# Nanobody design against a DUF1318 domain-containing protein

The target was a DUF1318 domain-containing protein from Rhodospirillaceae.

Target sequence: MTPTPPTATAHRPGLRRAMLALMAGPVLALSLAAGTAPAAAQSLDQLRANGQVCERPDGLLHVLSGGPGVQQTVDQINQQRLSTYQQVARDTNTKIEQVRIISGEKLRAKYGGCP

Starting nanobody, numbered sequentially rather than by an antibody scheme: QVQLQESGGGLVQAGGSLRLSCAASGNISRHYDMGWYRQAPGKERELVASIYIIMPPDYADSVKGRFTISRDNAKNTVYLQMNSLKPEDTAVYYCAAERFLKVSSSPLSEANAGYWGQGTQVTVSS

Computed backbone of the complex, before any changes:
């Protein structure tokens, strides 16, 4: 979903409105650059800390708790993982099923598996 | 089989920065998990940073926020950017690699890493 920018919010013209407007421009650019970090990985850290997800043997996440937003986030992460597994399988001439099993074992060892 | 060669070590003042490089002789893209170990005199070797194919990078607590591991697949090189260096960061730094498709319950552990560089000395003076 493309975020239509709610850019009208940060009107904080302290002592110098013209100076703050220029500073607000770089702040917006910095926020967009920070958005290049994998948001799914940051959200995943929170879901793990809350006990809301677990690692399946086949290299995908399973939702333990939470509403539709958690499921949607997990679905997005799983789609990214599958794309990575396809790339690894192609590059190593290995069946994707084997890549997924090996990946699942590494993920479960690091983060814990599903009950 | 991959061969690893570290570079970029040296003497630096406390608070300074260095960037270590680990050049690989083979294609490391999507074939290897990679890490940086260090060993100070009289101490055990410790994993300080790791970069994985399927997981985010990980760091030892002692270096979080100061060190950043990265990978340039086009150059077959892994980097360790070390900022805000402290005298306790003084050590020989080793690059290590493990085949991604080897089954491993402890990726990049010292027992499981199959490939090692020769090491590069980092000395941080106060």
């Amino acid at each position: 979903m493309t975020p239509t920018p709610p850019t009208a919010t940060a009107h904080r013209p302290g002592l110098r409105r013209a100076m703050l407007a220029l500073m607000a421009g770089p702040v917006l650019a910095l926020s967009l650059a920070a958005g290049t970090a994998p948001a799914a990985a940051q959200s995943l850290d929170q879901l793990r800390a809350n006990g809301q997800v677990c690692e399946r043997p086949d290299g995908l996440l399973h939702v333990l708790s939470g509403g539709p937003g958690v499921q949607q986030t997990v679905d997005q992460i799983n789609q990214q993982r599958l794309s990575t597994y396809q790339q690894v399988a192609r590059d190593t001439n290995t069946k994707i099923e084997q890549v997924r099993i090996i990946s699942g074992e590494k993920l479960r060892a690091k983060y814990g598996g599903c009950p | 089989q991959v061969q690893l060669q570290e570079s970029g070590g040296g003497l630096v003042q406390a608070g300074g920065s260095l960037r270590l490089s680990c050049a690989a002789s083979g294609n490391i893209s999507r074939h290897y998990d990679m890490g940086w170990y260090r060993q100070a005199p009289g101490k055990e070797r410790e994993l300080v940073a790791s970069i994985y194919i399927i997981m985010p990078p990980d760091y030892a607590d002692s270096v979080k926020g100061r060190f950043t591991i990265s990978r340039d697949n086009a150059k077959n090189t892994v980097y360790l950017q070390m900022n805000s260096l402290k005298p306790e960061d003084t050590a020989v730094y080793y690059c290590a690699a493990e085949r991604f498709l080897k089954v491993s319950s402890s990726p990049l552990s010292e027992a499981n890493a199959g490939y090692w560089g020769q090491g590069t000395q980092v000395t941080v003076s106060s």

All structures and changes in binding described here came from computer predictions, not laboratory measurements.

## Round 1

With lysine in place of Arg30 (CDR1) and valine in place of Phe100 (CDR3), the nanobody was predicted to bind more weakly. Arg30 had rested against target Gln87 and formed a salt bridge with target Asp91, which lysine only grazed. Valine kept the backbone hydrogen bond to target Lys106 but lost the ring's packing against that residue and target Val88. Either loss could have mattered, and the starting design remained the parent.

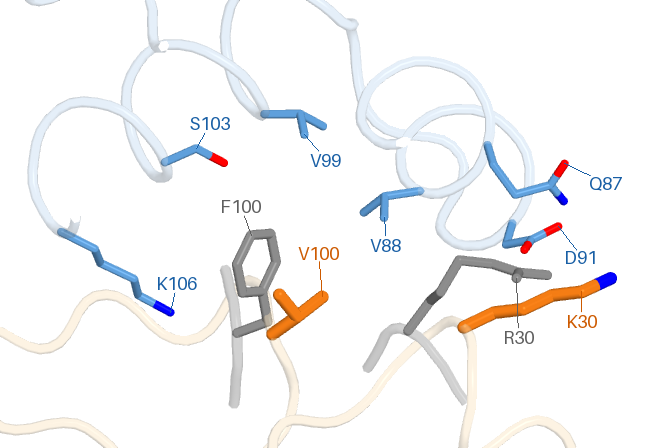
Lysine in place of Arg30 and valine in place of Phe100 near target Gln87, Val88, Asp91 and Lys106, with old side chains gray, new ones orange and target residues blue. Throughout, dashed lines are the polar contacts of just the one model drawn; the text goes by what most predictions agree on, which may be fewer bonds.

## Round 2

Phenylalanine in place of Tyr52 and glycine in place of Ile53, both in CDR2, gave much weaker predicted binding. Tyr52 had only brushed target Lys110, and Ile53 target Thr84 and Val88, yet the variant could not be placed reliably. Glycine may have loosened the loop, though the edits were not separated. Neither was kept.

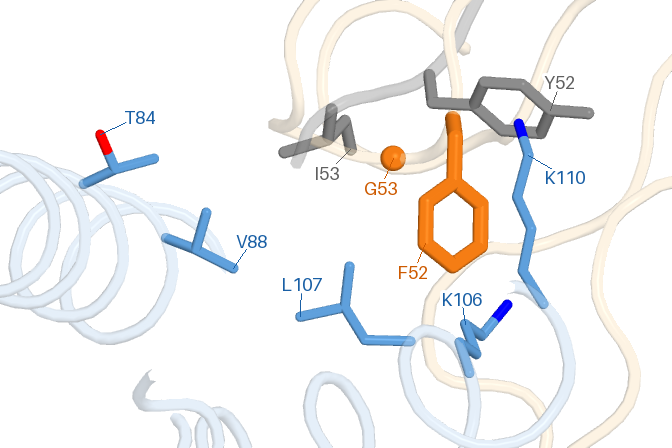
Phenylalanine in place of Tyr52 and glycine in place of Ile53, with target Thr84, Val88 and Lys110.

## Round 3

Leucine in place of Met55 (CDR2) and phenylalanine in place of Lys102 (CDR3) were predicted to tighten binding, and this variant became the parent. Leucine retained methionine's contacts with target Leu107 and Lys110, though not Tyr111. Phe102 preserved the backbone hydrogen bond to target Lys106, while binder Asp58 lost its salt bridge to target Lys110 as the pose shifted. Removing a positive charge near the target's lysines may have helped, but neither edit could be credited alone.

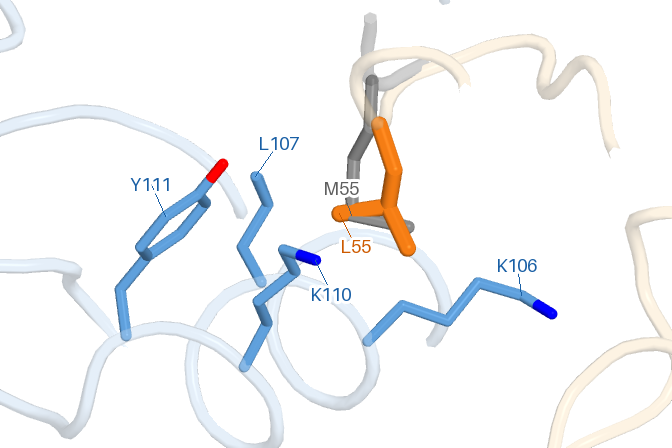
Leucine in place of Met55, with target Lys106, Leu107, Lys110 and Tyr111.

## Round 4

A variant with asparagine in place of His31 (CDR1) and lysine in place of Ile53 was predicted to bind far more weakly and was dropped. His31 had lain against target Asp91 and Thr92, and Ile53 had skimmed target Thr84 and Val88. No dependable complex emerged. A charge beside the nonpolar Val88 was one possible cause.

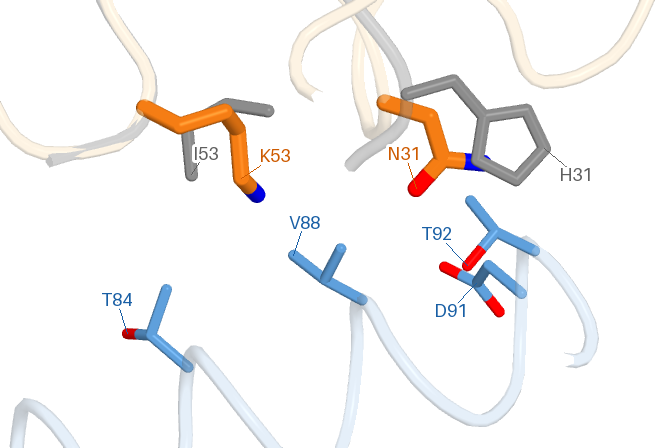
Asparagine in place of His31 and lysine in place of Ile53, laid onto the parent's pose near target Thr84, Val88, Asp91 and Thr92.

## Round 5

Glycine in place of Pro56 (CDR2), with aspartate in place of Arg99 (CDR3), weakened predicted binding sharply. Proline's light contact with target Lys110 and Tyr111 vanished, while aspartate just reached target Lys106, where arginine had made no lasting contact. The pose moved, restoring the binder's Asp58 salt bridge and Leu55's contact with target Tyr111, but separating binder Leu101 from target Val99. Losing proline's rigidity may have contributed. The parent stood.

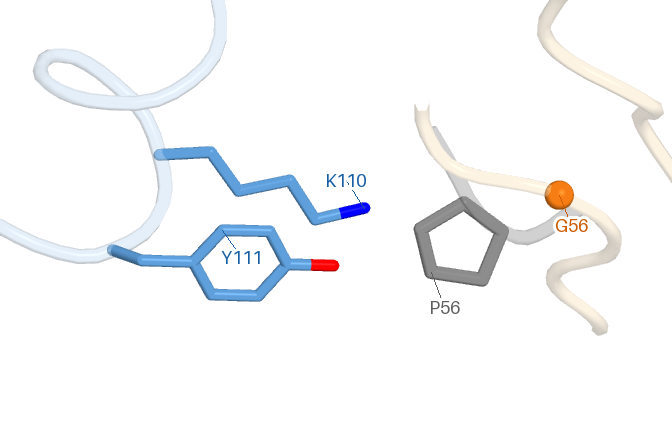
Glycine in place of Pro56, with target Lys110 and Tyr111.

## Round 6

With asparagine in place of Ile54 (CDR2) and tryptophan in place of Leu101 (CDR3), the nanobody was expected to bind much more weakly. Ile54 had sat against target Tyr85 and Leu107, and Leu101 among target Thr92, Thr94, Val99 and Ile102. The variant's placement was uncertain. A polar amide on the first hydrophobic patch or an oversized ring in the second could have been responsible, and both edits were discarded.

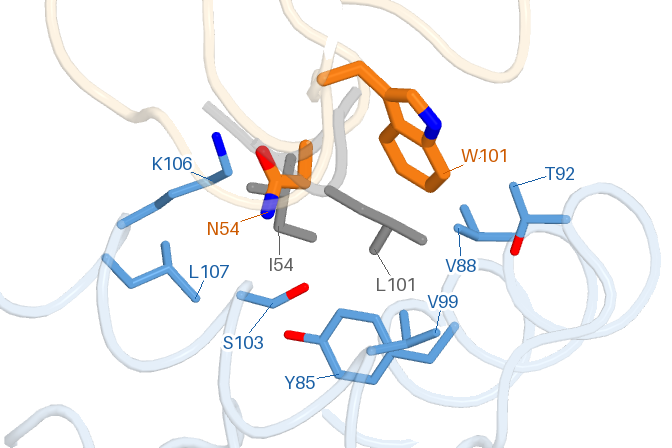
Asparagine in place of Ile54 and tryptophan in place of Leu101, laid onto the parent's pose near target Tyr85, Thr92, Val99 and Leu107.

## Round 7

Glycine in place of Pro56, now paired with isoleucine in place of Leu101, left predicted binding far weaker than the parent's. Without a trustworthy pose, the new contacts could not be read. Isoleucine branches closer to the backbone and might have fitted poorly between target Thr92 and Ile102, but the glycine, shared with round 5, could equally have been the cause. Neither edit went forward.

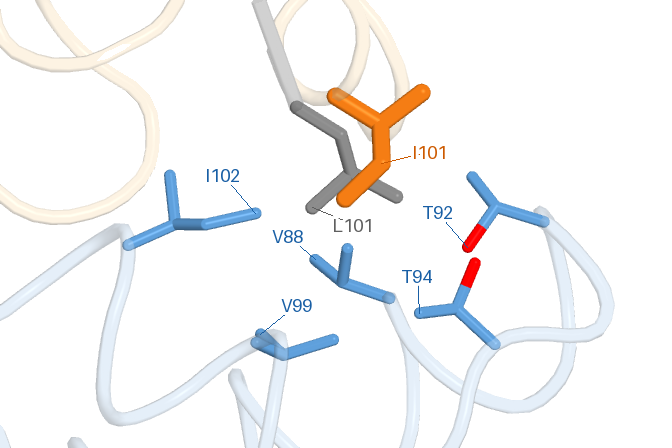
Isoleucine in place of Leu101, with target Val88, Thr92, Thr94, Val99 and Ile102.

## Round 8

Alanine in place of His31 was predicted to bind more tightly and was carried forward. Histidine had pressed against target Asp91 and Thr92, whereas alanine only grazed Thr92. The nanobody repositioned, and its Ile53 settled against target Val88. Removing the ring apparently allowed a better fit nearby, worth more than histidine's own contacts.

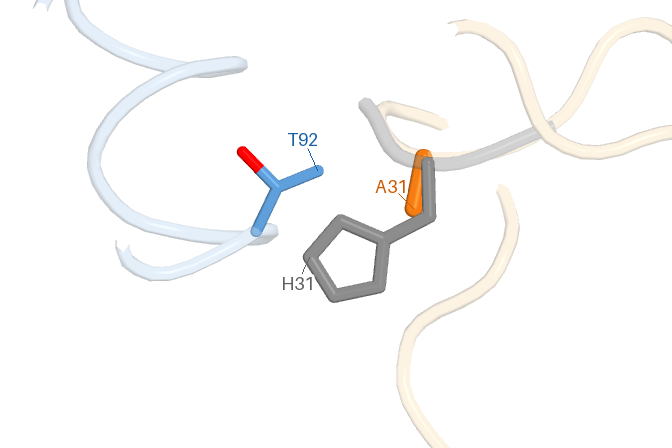
Alanine in place of His31 beside target Thr92, with the old binder laid onto the new pose.

## Round 9

Glutamate in place of Pro57 (CDR2) left predicted binding essentially unchanged, so the parent was retained. Neither residue held a lasting contact with the target, which probably explained the tolerance. The pose shifted and binder Ile53 lost its packing against target Val88, suggesting that this contact was not the whole explanation for round 8.

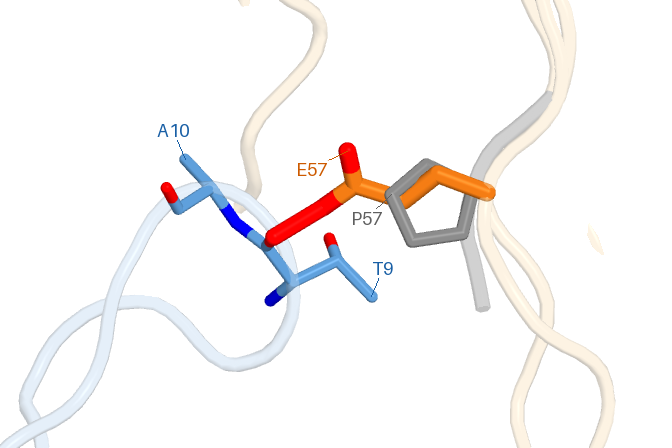
Glutamate in place of Pro57, with target Thr9 and Ala10 and the old binder laid onto the new pose.

## Round 10

Isoleucine in place of Pro56 and phenylalanine in place of Tyr59 (CDR2) produced a large drop in predicted binding and were not kept. In this parent, proline lay against target Tyr111; isoleucine only brushed that ring and target Asp45. Binder position 59 made no stable contact with either side chain. Asp58 regained its salt bridge to target Lys110, which evidently did not compensate.

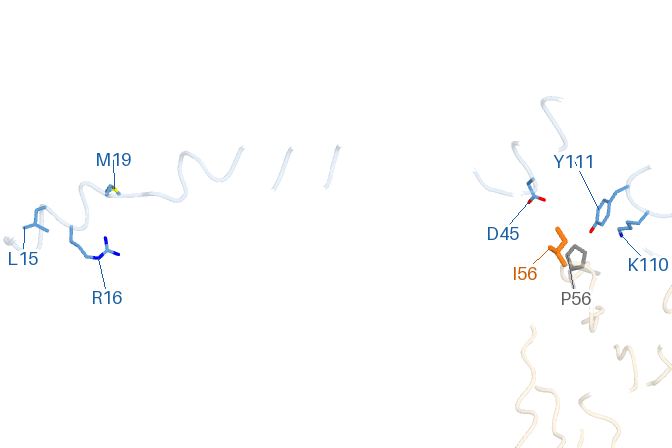
Isoleucine in place of Pro56, with target residues including Asp45, Lys110 and Tyr111.

## Round 11

With leucine in place of Pro56 as the only edit, the nanobody was predicted to bind more weakly, and the parent stayed. A backbone hydrogen bond to target Tyr111 replaced proline's packing. Binder Leu55 also gained contact with that tyrosine, and the Asp58 salt bridge returned. These gains did not explain the outcome. Since every variant lacking Pro56 fared worse, its ring plausibly held CDR2 in a useful shape.

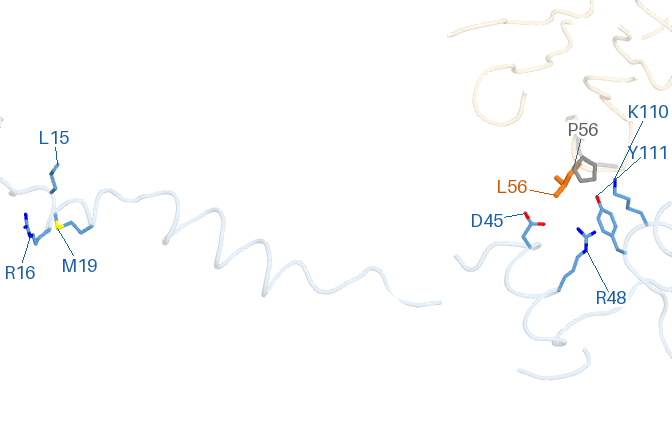
Leucine in place of Pro56, with target residues including Asp45, Arg48, Lys110 and Tyr111.

## Round 12

Tryptophan in place of Asp33 (CDR1) was predicted to bind far more weakly and was set aside. Aspartate had formed a salt bridge with target Lys106, and the variant had no reliable binding position. The edit both removed the lysine's charge partner and added considerable bulk, either of which could have disrupted the site.

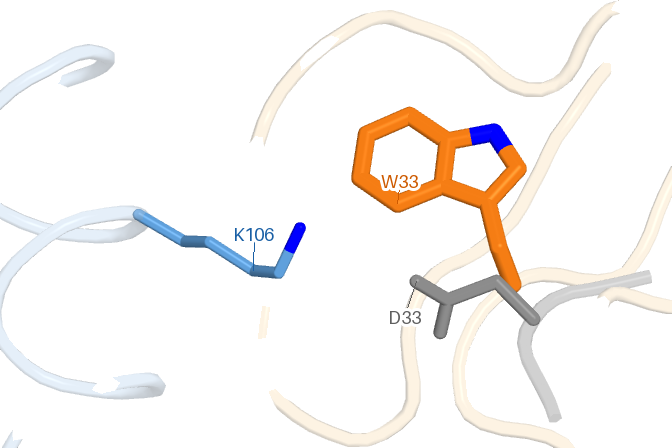
Tryptophan in place of Asp33, with target Lys106.

## Round 13

Predicted binding weakened with threonine in place of Ile53 and alanine in place of Ser109 (CDR3), and neither was adopted. The smaller, more polar threonine only skimmed target Thr84 and Val88, whereas isoleucine had sat firmly against Val88. Binder position 109 had no persistent contact before or after. Target Asp91 gained a hydrogen bond from binder Ser29 but lost packing from Arg30. Reduced hydrophobic contact at position 53 was a plausible, unisolated cause.

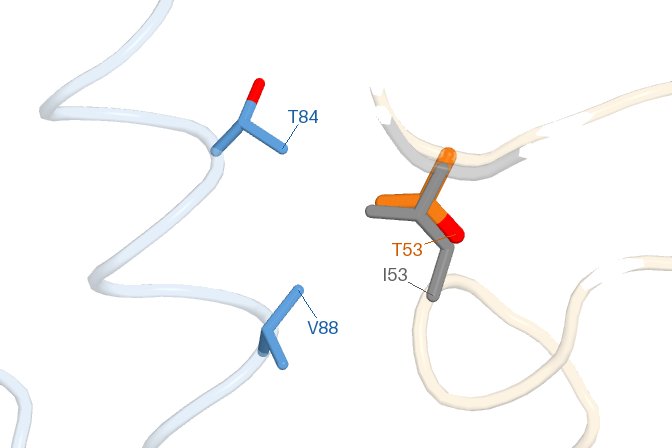
Threonine in place of Ile53, with target Thr84 and Val88.

## Round 14

Phenylalanine in place of Arg30 and valine in place of Ile54 gave tighter predicted binding and a new parent. Arginine's salt bridge to target Asp91 and hydrogen bond to target Gln87 disappeared. Phenylalanine instead lay along the target helix over Thr84, Gln87, Val88 and Asp91, with a backbone hydrogen bond to Asp91. Valine traded isoleucine's contacts with target Arg81, Tyr85 and Leu107 for Lys106, and the shifted pose brought binder Phe100 against target Ile102.

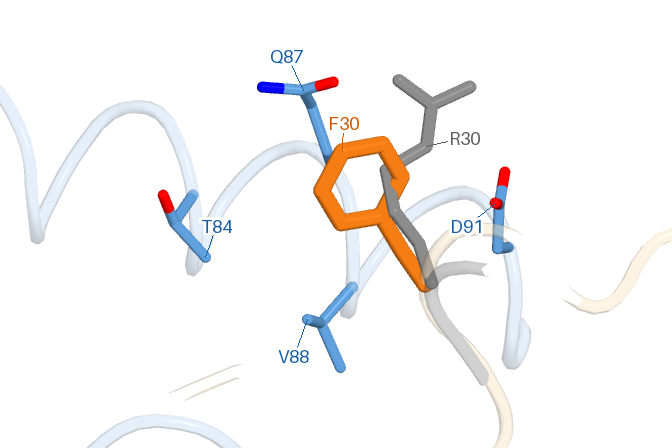
Phenylalanine in place of Arg30, with target Thr84, Gln87, Val88 and Asp91.

## Round 15

Isoleucine in place of Val54 was predicted to bind about as tightly as the parent, so valine stayed. Isoleucine added target Ser103 and Leu107 to valine's contact with Lys106, while binder Phe100 slipped off target Ile102. Because this reversal made little difference, the gain in round 14 was attributable mainly to Phe30. Its flat ring probably covered the helix better than a flexible, charged side chain.

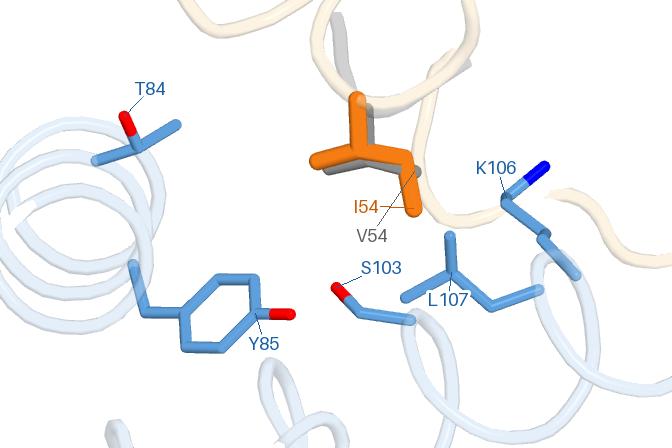
Isoleucine in place of Val54, with target residues including Ser103, Lys106 and Leu107.

## Round 16

Asparagine in place of Leu55 was predicted to bind much more weakly and was dropped. It kept contact with target Lys110 and made a hydrogen bond to the backbone of target Lys106, but lost target Leu107 as the pose moved. Methionine and leucine had both covered Leu107, suggesting that hydrophobic contact mattered more here than the added hydrogen bond.

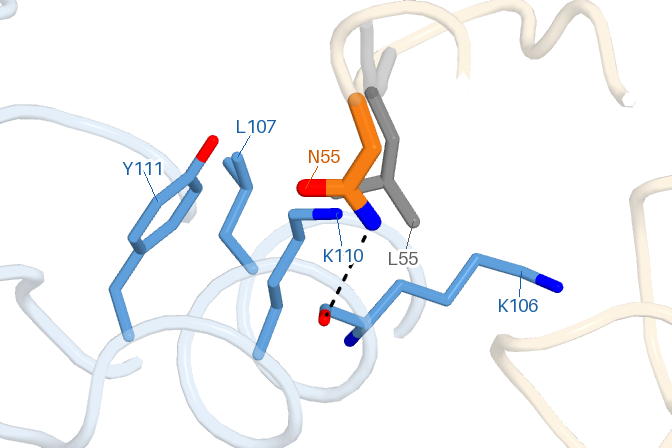
Asparagine in place of Leu55, with target Lys106, Leu107, Lys110 and Tyr111.

## Round 17

Leucine in place of Phe100 weakened predicted binding greatly, and the parent was retained. Phenylalanine had nestled among target Val88, Ile102, Ser103 and Lys106, with a backbone hydrogen bond to Lys106. The leucine variant could not be positioned with confidence. Consistent with valine in round 1, a smaller aliphatic side chain seemed unable to fill the ring's space.

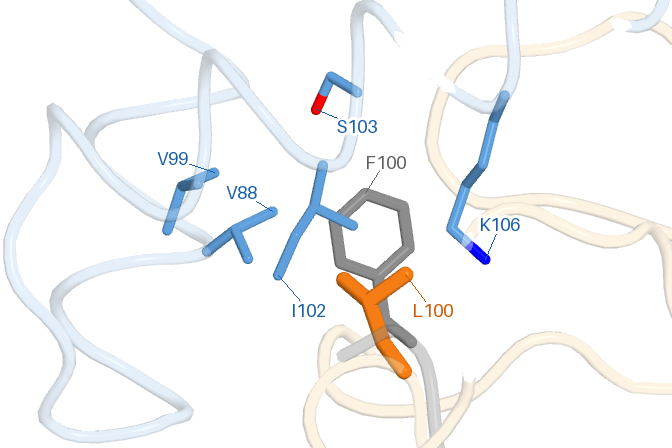
Leucine in place of Phe100, laid onto the parent's pose near target Val88, Val99, Ile102, Ser103 and Lys106.

## The best design and what the target wants

The design from round 14 was the best overall, carrying Phe30, Ala31, Val54, Leu55 and Phe102. It was predicted to bind far more tightly than the starting nanobody, with a confidently modelled interface.

Final sequence: QVQLQESGGGLVQAGGSLRLSCAASGNISFAYDMGWYRQAPGKERELVASIYIVLPPDYADSVKGRFTISRDNAKNTVYLQMNSLKPEDTAVYYCAAERFLFVSSSPLSEANAGYWGQGTQVTVSS

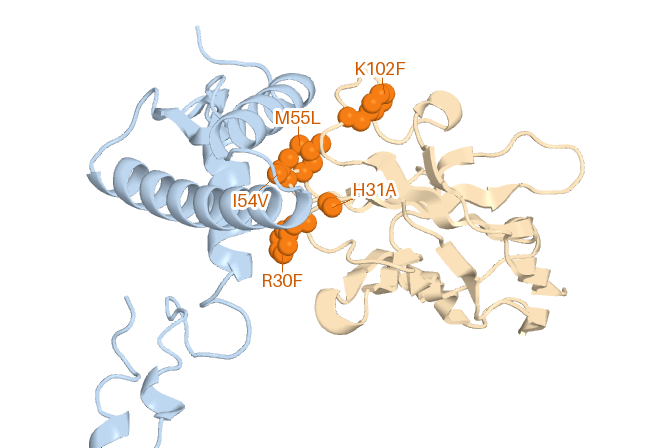
The whole final complex, with the target pale blue, the binder pale orange and side chains that differ from the start as orange spheres.

The predictions favored hydrophobic coverage of the target's helical stretches at Thr84–Thr92 and Val99–Tyr111. Binder position 30 did best with an aromatic ring along the first, beside a small residue at 31, while binder Asn27 hydrogen-bonded to target Asp91. Position 100 favored phenylalanine between the two stretches. Binder Leu101 covered target Thr92, Thr94 and Ile102, and binder Val103 also met Ile102, though neither was edited alone.

Target Lys106 was the modelled polar anchor, taking a salt bridge from binder Asp33 and backbone hydrogen bonds from binder Phe100 and Phe102. In CDR2, the predictions favored valine or isoleucine at 54, a hydrophobic side chain at 55 over target Leu107, and proline at 56 against target Tyr111. Every variant lacking Ile53 fared worse, though always with another edit present.

The predictions argued against bulk in place of binder Asp33, a polar side chain at 55, replacing Pro56 or shrinking Phe100. Salt bridges to target Asp91 and Lys110 appeared dispensable, and adding polar contacts at the expense of close nonpolar packing was not favored.